# Mutating an antibody Fv against a DNA-binding protein

The target is a DNA-binding protein: MNKNDANMKKWMEENIIRGMDAHKITGQSRTAFVSSCNRGIIKPFVTLNLNSESTKPTHLYLKRDLLAYKDHLEQKKKK

The starting Fv, with VH and VL each numbered sequentially: VH: EVQLVQSGAEVKKPGESLKISCKGSGYDFTLYSIGWVRQMPGKGLEWMGIIDPFYDLIRYSPSFQGQVTISADKSISTAYLQWSSLKASDTAMYYCARSTRFNQAMEFWGQGTLVTVSS VL: DIQMTQSPSSLSASVGDRVTITCRASQSIRRDLNWYQQKPGKAPKLLIYAADNLESGVPSRFSGSGSGTDFTLTISSLQPEDFATYYCQQAYNYPLTFGQGTKVEVK

The predicted pose of the binder on its target:
């Protein structure tokens, strides 16, 4: 693995969150997070659809985006 | 309390340079993007561009690419909009706005900086 | 670039009227449409994000609907403070773009 690939791998391991884990970062229940996604409030960072026969694409989230949404939700609770 | 405070109004002549600022407070400046919006007198809103201060990633509207410079200094939670040579057609109100990457909504706005360019 | 066209460009209405403003995108933007209100001399204020989500502190008389290319902002019963200019903005692709605005005036 060359140095650029190793750096990218490390960055991805630290910053990419799979869809099933995203609610843990936002501090929401799984159901609440899914609702946020269905309403178009939260967007994935990357969407993978390597198997075009599947109707369920794989969504990957950027940790910073999920932390920003958590911060947004906490600001709304204070108000 | 989230606030975006912009630098004061400017009166300039054509050919002069200008750098206006937008200081964010009450939140983690690096978690959000700052967008710039122009409103010419009596006209609508025009998106100029956006900066993600964490990555120092900048995107310009094609209409403004090469016309202005967007930058940020995250150590002081401040974004900037800069001209190297102002034109009379740059006379406008300029807003900064905090946006989220997840829906690109501009939920908090600065008060605006009026820039007047005339001879 | 995605062009956003608002209709009408202006309208006259009375307090209590139901006001409907439409916004059309030049291509599908799914649900990635935001609405703003701007009063003279003031910065814009976010009303609705992601087509139909009401921003915190915005009165419930405001609602949004639509997906794809056609979107609607509705004010169920116009109040005196609602006379303003309204903008839609697509959030689907860069460059982000606004509609030309709809001015809501006293009849």
């Amino acid at each position: 693995m060359n140095k650029n690939d190793a750096n990218m791998k490390k960055w991805m391991e630290e910053n990419i969150i799979r869809g099933m884990d995203a609610h843990k970062i936002t501090g929401q229940s799984r159901t609440a997070f899914v609702s946020s996604c269905n309403r178009g409030i939260i967007k994935p960072f990357v969407t993978l659809n390597l198997n075009s026969e599947s109707t369920k694409p794989t969504h990957l989230y950027l940790k910073r985006d999920l932390l920003a949404y958590k911060d947004h939700l906490e600001q709304k609770k204070k108000k | 309390e989230v606030q975006l405070v912009q630098s004061g109004a400017e009166v300039k002549k054509p050919g002069e340079s200008l750098k206006i600022s937008c200081k964010g407070s009450g939140y983690d400046f690096t978690l959000y993007s700052i967008g710039w919006v122009r409103q010419m007198p009596g006209k609508g809103l025009e998106w100029m561009g956006i900066i993600d201060p964490f990555y120092d990633l900048i995107r310009y509207s094609p209409s403004f690419q090469g016309q202005v410079t967007i930058s940020a200094d995250k150590s002081i939670s401040t974004a900037y909009l800069q001209w190297s040579s102002l034109k009379a057609s740059d006379t406008a109100m300029y807003y900064c706005a905090r946006s989220t990457r997840f829906n690109q909504a501009m939920e908090f706005w600065g008060q605006g900086t009026l820039v007047t360019v005339s001879s | 670039d995605i062009q956003m066209t608002q209709s009408p460009s202006s309208l006259s209405a009375s307090v209590g009227d139901r006001v409907t403003i439409t916004c059309r995108a030049s291509q599908s933007i799914r649900r990635d449409l935001n609405w703003y209100q701007q009063k003279p001399g003031k910065a814009p204020k976010l009303l609705i994000y992601a087509a139909d989500n009401l921003e915190s502190g915005v009165p419930s008389r405001f609602s949004g609907s639509g997906s794809g290319t056609d979107f609607t902002l509705t004010i169920s019963s116009l109040q005196p403070e609602d006379f303003a200019t309204y903008y839609c903005q697509q959030a689907y692709n860069y460059p982000l773009t606004f509609g030309q605005g709809t001015k809501v005036e006293v009849k």

Every structure and binding effect described here is computed rather than measured.

## VH F54->D and VL R31->W

Do these mutations leave the antibody binding better or worse than its parent sequence, the starting Fv? Worse, by prediction. In the parent, VH F54 rests against target R64, while VL R31 touches target R39 and hydrogen-bonds to its backbone. The mutant cannot be placed reliably, and either change could be responsible.

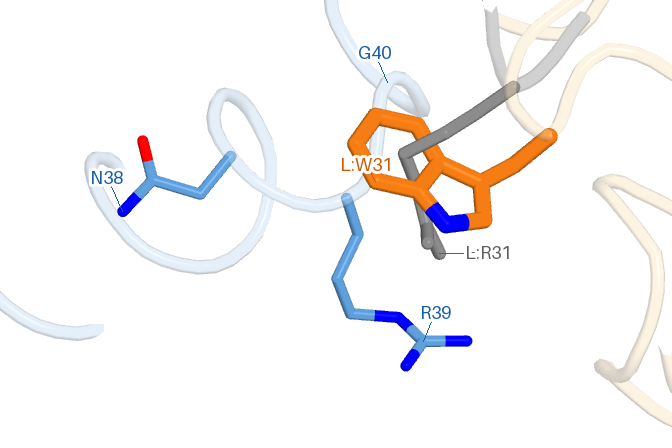
VL R31->W near target N38, R39 and G40, with the old side chain gray, the new one orange and target residues blue. Dashes in these pictures mark polar contacts in a single prediction; a bond that most other predictions lack is treated as absent in the text.

## VH L31->F and VL D32->Q

If the antibody carried this pair, would binding get stronger? No, predicted binding stays about the same, so the parent sequence stands. VH position 31 moves its contact from target A68 to R64. VL position 32 trades a salt bridge with target K43 for packing there and a hydrogen bond to the target's G40 backbone. Gains and losses may cancel.

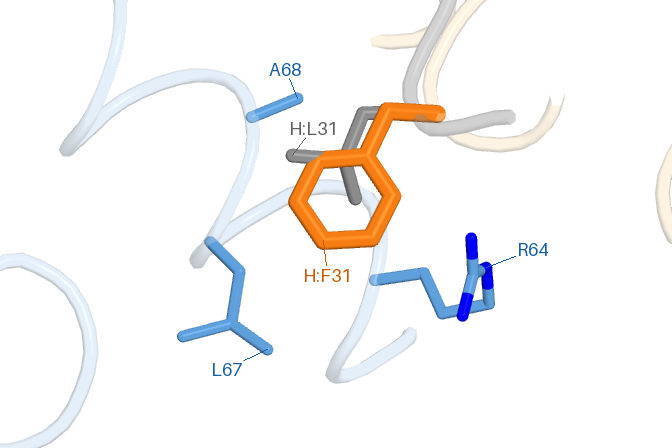
VH L31->F beside target R64, L67 and A68.

## VH F102->G and VH F108->L

Should you prioritize this mutant when choosing which antibodies to make? No, predicted binding falls. VH F102 lies against target I41, I42, A68 and Y69, whereas VH F108 only grazes target Q75. No dependable pose emerges. Stripping the ring from that hydrophobic patch is the likelier cause, although neither mutation is tested alone.

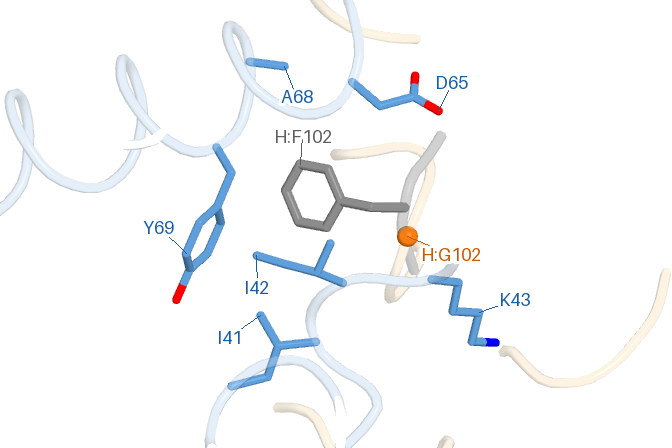
VH F102->G among target I41, I42, A68 and Y69.

## VH L31->V

Suppose VH L31->V were present: would the antibody become a poorer binder? Yes, a poorer one is predicted. Leucine contacts target A68, and with valine the binding pose becomes uncertain. Valine is shorter and branches near the backbone, so it may lack the reach of leucine or phenylalanine.

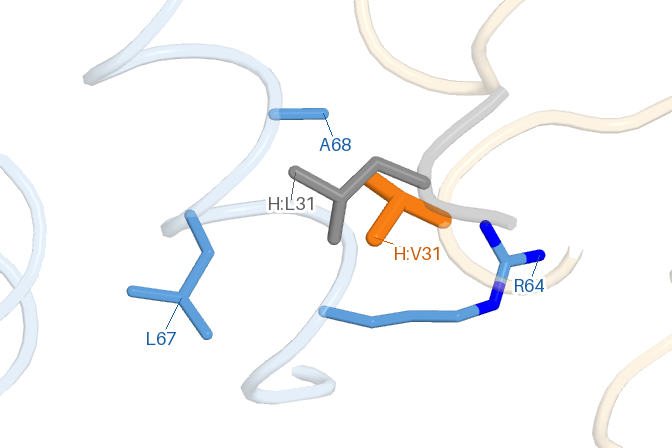
VH L31->V near target R64, L67 and A68.

## VH R101->T and VL Y49->F

Which way does affinity move with these mutations? Sharply upward in the prediction, and both enter the parent sequence.

VH R101 forms a salt bridge with target D65, but puts its positive charge close to target R64. Threonine hydrogen-bonds to that aspartate and packs against the arginine, plausibly removing repulsion while keeping a polar contact. VL position 49 touches target I41 with or without its hydroxyl. The contacts point toward threonine, but the credit belongs to the pair.

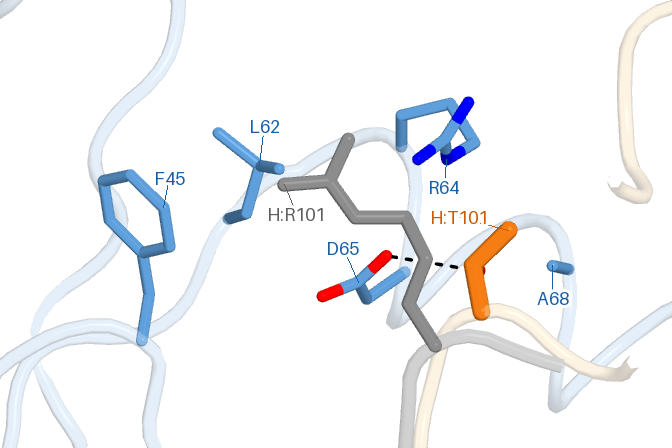
VH R101->T beside target L62, R64 and D65.

## VL N53->H

With VL N53->H, does the antibody hold the target more or less tightly than the parent sequence does? Less tightly, by prediction. Asparagine hydrogen-bonds to both the side chain and backbone of target R39. Histidine keeps the side-chain bond and the contact with target I41, but misses the backbone, and VL R31 stops packing against target R39. The compact amide seems to fit better.

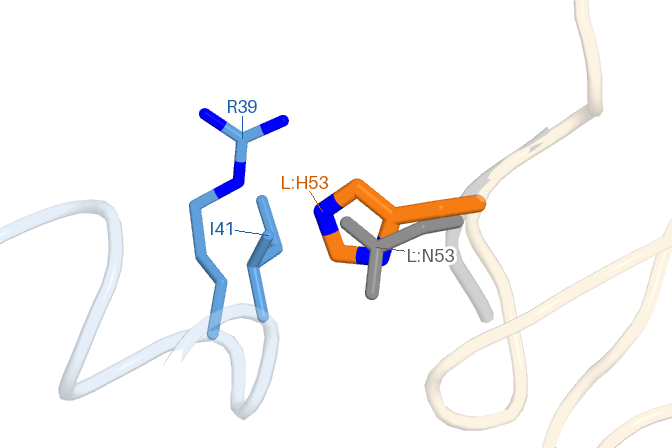
VL N53->H with target R39 and I41.

## VL F49->A and VL D52->I

Would binding strengthen if the antibody carried these two? No, it is predicted to weaken. Alanine loses the ring's contact with target I41, while VL position 52 only brushes target R39 either way. VH F102 and VL R31 also lose hydrogen bonds to the target's backbone. The small alanine is the more plausible cause.

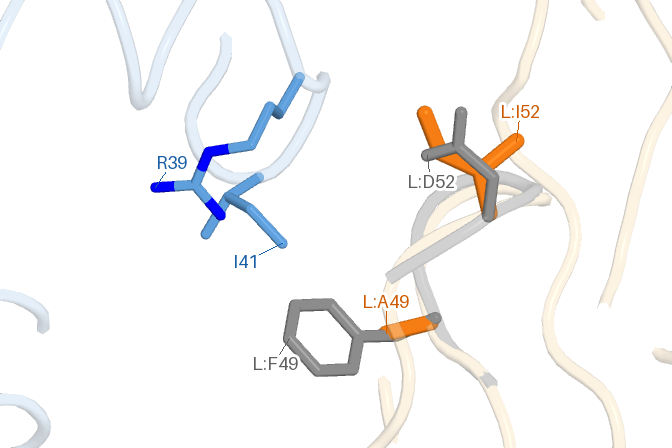
VL F49->A and VL D52->I near target R39 and I41.

## VH D52->I and VL A50->K

Does this pair deserve priority? No, predicted binding falls steeply, and no trustworthy pose remains. Isoleucine cannot replace the salt bridge from VH D52 to target R64. VL A50 sits against target G40, where a long, positive lysine could crowd the surface and be repelled by target R39 and K43. Either could account for the loss.

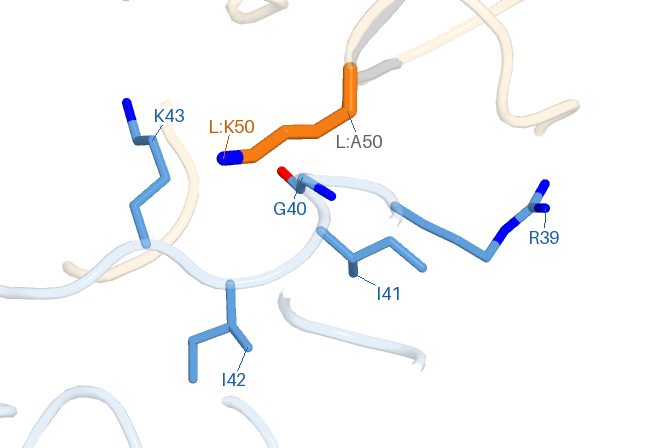
VL A50->K laid onto the parent's pose, near target R39, G40 and K43.

## VH T101->R and VH F102->Y

Suppose both were present: would binding be poorer? Yes, according to the prediction. Arginine regains its salt bridge with target D65, along with the like charge beside target R64. Tyrosine keeps much of the phenylalanine's packing, but loses target H72 and the backbone hydrogen bond with target K43. Renewed repulsion fits the result, though tyrosine may contribute.

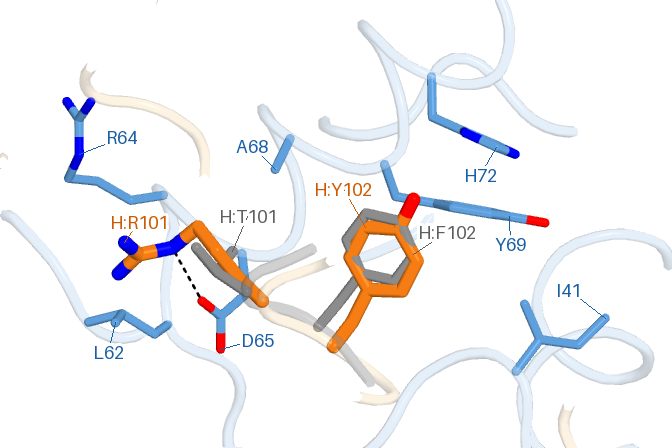
VH T101->R and VH F102->Y among target R64, D65, Y69 and H72.

## VH Y55->E

In which direction does VH Y55->E move affinity? Far downward, as computed. Tyrosine covers target W11, L62 and R64, while the glutamate mutant finds no convincing pose. An acid might look attractive near arginine, but this partly hydrophobic site appears to need the ring's broad surface.

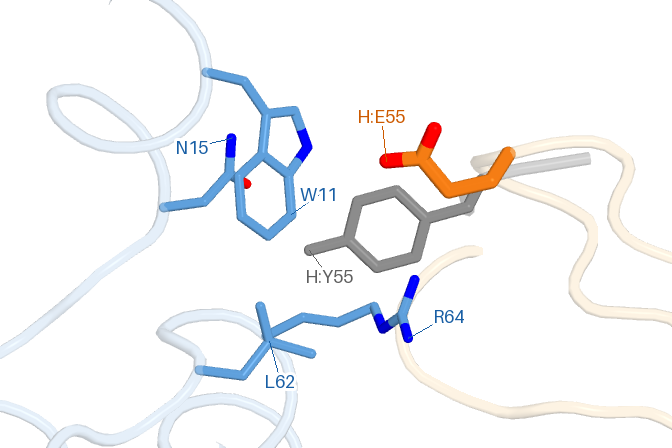
VH Y55->E beside target W11, L62 and R64.

## VH E107->D

Is binding better or worse with VH E107->D? It is predicted to be better, and aspartate joins the parent sequence. Glutamate hydrogen-bonds to target H72, which the shorter aspartate hardly reaches. The contacts do not explain this gain.

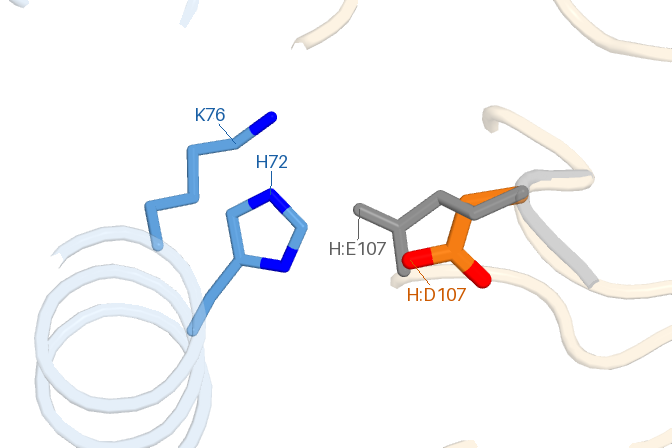
VH E107->D near target H72 and K76.

## VL F49->L

If the antibody carried VL F49->L, would it bind more strongly? No, modelled binding is about equal, so phenylalanine stays. Leucine still meets target I41, although VH F102 loses contact with target I42. A sizeable hydrophobic side chain seems sufficient here, even without a ring.

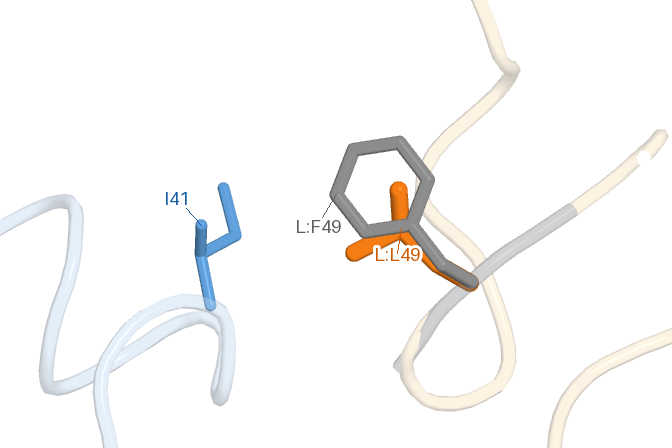
VL F49->L beside target I41.

## VH Y32->E and VH F54->I

Should this mutant be among the first you make? No, expected binding drops greatly, and its pose is unresolved. VH Y32 hydrogen-bonds to target D71 and the backbone of target H72, so glutamate could bring two negative charges together. Isoleucine removes the flat ring lying against target R64. Their effects cannot be separated.

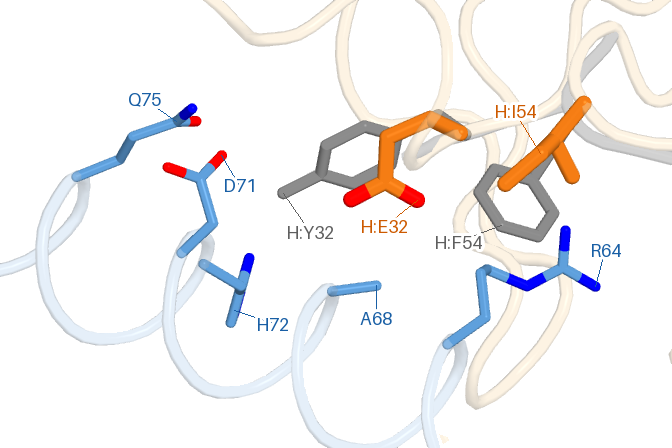
VH Y32->E and VH F54->I with target R64, D71 and H72.

## VH Y55->N

Suppose the antibody had VH Y55->N: would it bind more poorly? Yes, the prediction is weaker binding. In this parent, tyrosine touches target L62 and R64, whereas asparagine makes no lasting contact. VH L31 and VH F54 also lose packing. Since a neutral replacement suffers too, glutamate's charge probably is not the whole explanation at this position.

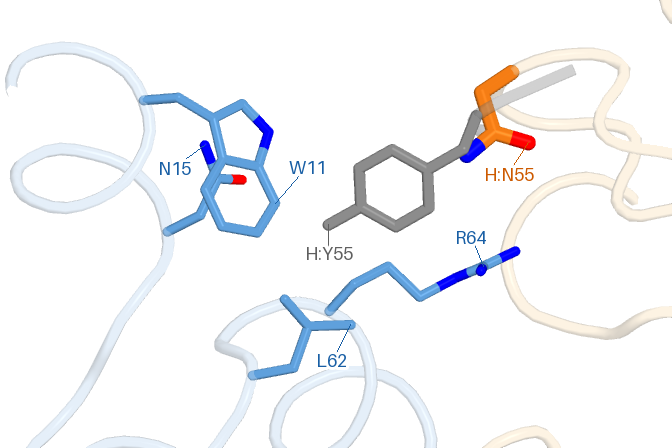
VH Y55->N near target W11, L62 and R64.

## VH F54->W

Where does affinity go with VH F54->W? Upward, by prediction, and the parent sequence takes the tryptophan. Both rings lie against target R64, but the larger one may cover arginine's flat charged group better. Neighbors may help too: VH Y55 reaches target W11, VH T101 hydrogen-bonds to target R64, and VH L31 exchanges target R64 for L67.

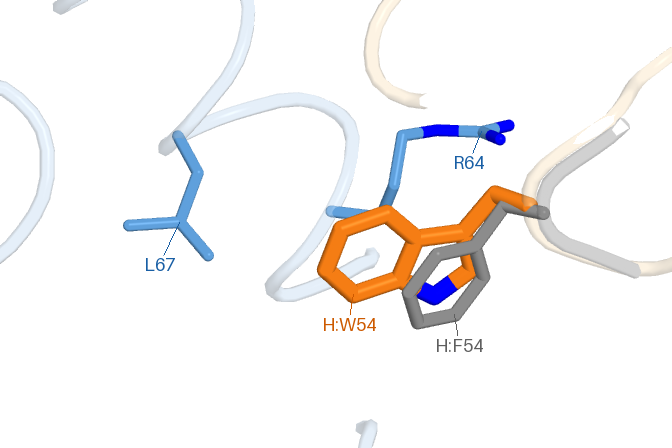
VH F54->W beside target R64 and L67.

## VH F102->D

Does the VH F102->D mutant bind better or worse than the parent sequence? Far worse, the computation suggests. Phenylalanine nestles against target I42, A68, Y69 and H72, with a backbone hydrogen bond to target K43. The mutant has no reliable pose, probably because a short, charged side chain neither fills this largely hydrophobic patch nor tolerates burial there.

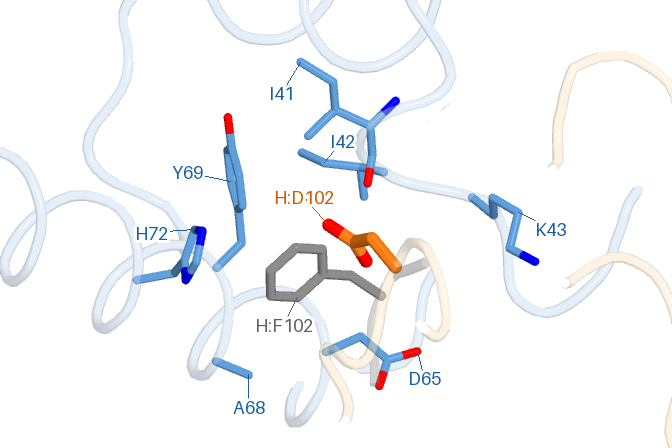
VH F102->D laid onto the parent's pose, among target I42, A68, Y69 and H72.

## What this target wants from a binder

The best design carries VH F54->W, VH R101->T, VH E107->D and VL Y49->F. Its interface is modelled with confidence, and it is predicted to bind far better than the starting Fv.

Its sequence: VH: EVQLVQSGAEVKKPGESLKISCKGSGYDFTLYSIGWVRQMPGKGLEWMGIIDPWYDLIRYSPSFQGQVTISADKSISTAYLQWSSLKASDTAMYYCARSTTFNQAMDFWGQGTLVTVSS VL: DIQMTQSPSSLSASVGDRVTITCRASQSIRRDLNWYQQKPGKAPKLLIFAADNLESGVPSRFSGSGSGTDFTLTISSLQPEDFATYYCQQAYNYPLTFGQGTKVEVK

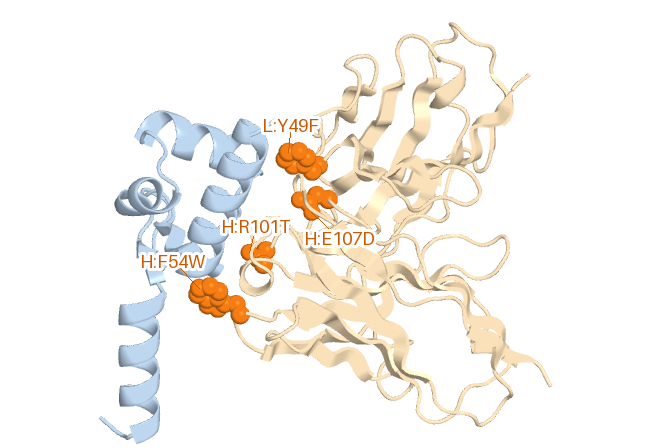
The final complex, with the target pale blue, the antibody pale orange and the changed side chains as orange spheres.

The predictions favor surrounding target R64 with an acid at VH 52, aromatic rings at VH 54 and VH 55, and a small, neutral hydrogen-bonding residue at VH 101. They also favor phenylalanine at VH 102 against target I42, A68 and Y69, tyrosine at VH 32 beside target D71, and leucine's reach at VH 31. Aspartate is preferred at VH 107, for unclear reasons.

Along target R39 to K43, the favored design places asparagine at VL 53 and arginine at VL 31 to hydrogen-bond to the backbone, and a substantial hydrophobic residue at VL 49 to cover target I41.

The predictions argue against small polar or acidic replacements for VH Y55, and against an acid at VH 102. Paired mutations suggest, less firmly, also avoiding positive charge at VH 101, lysine at VL 50 and very small residues at VH 102 or VL 49.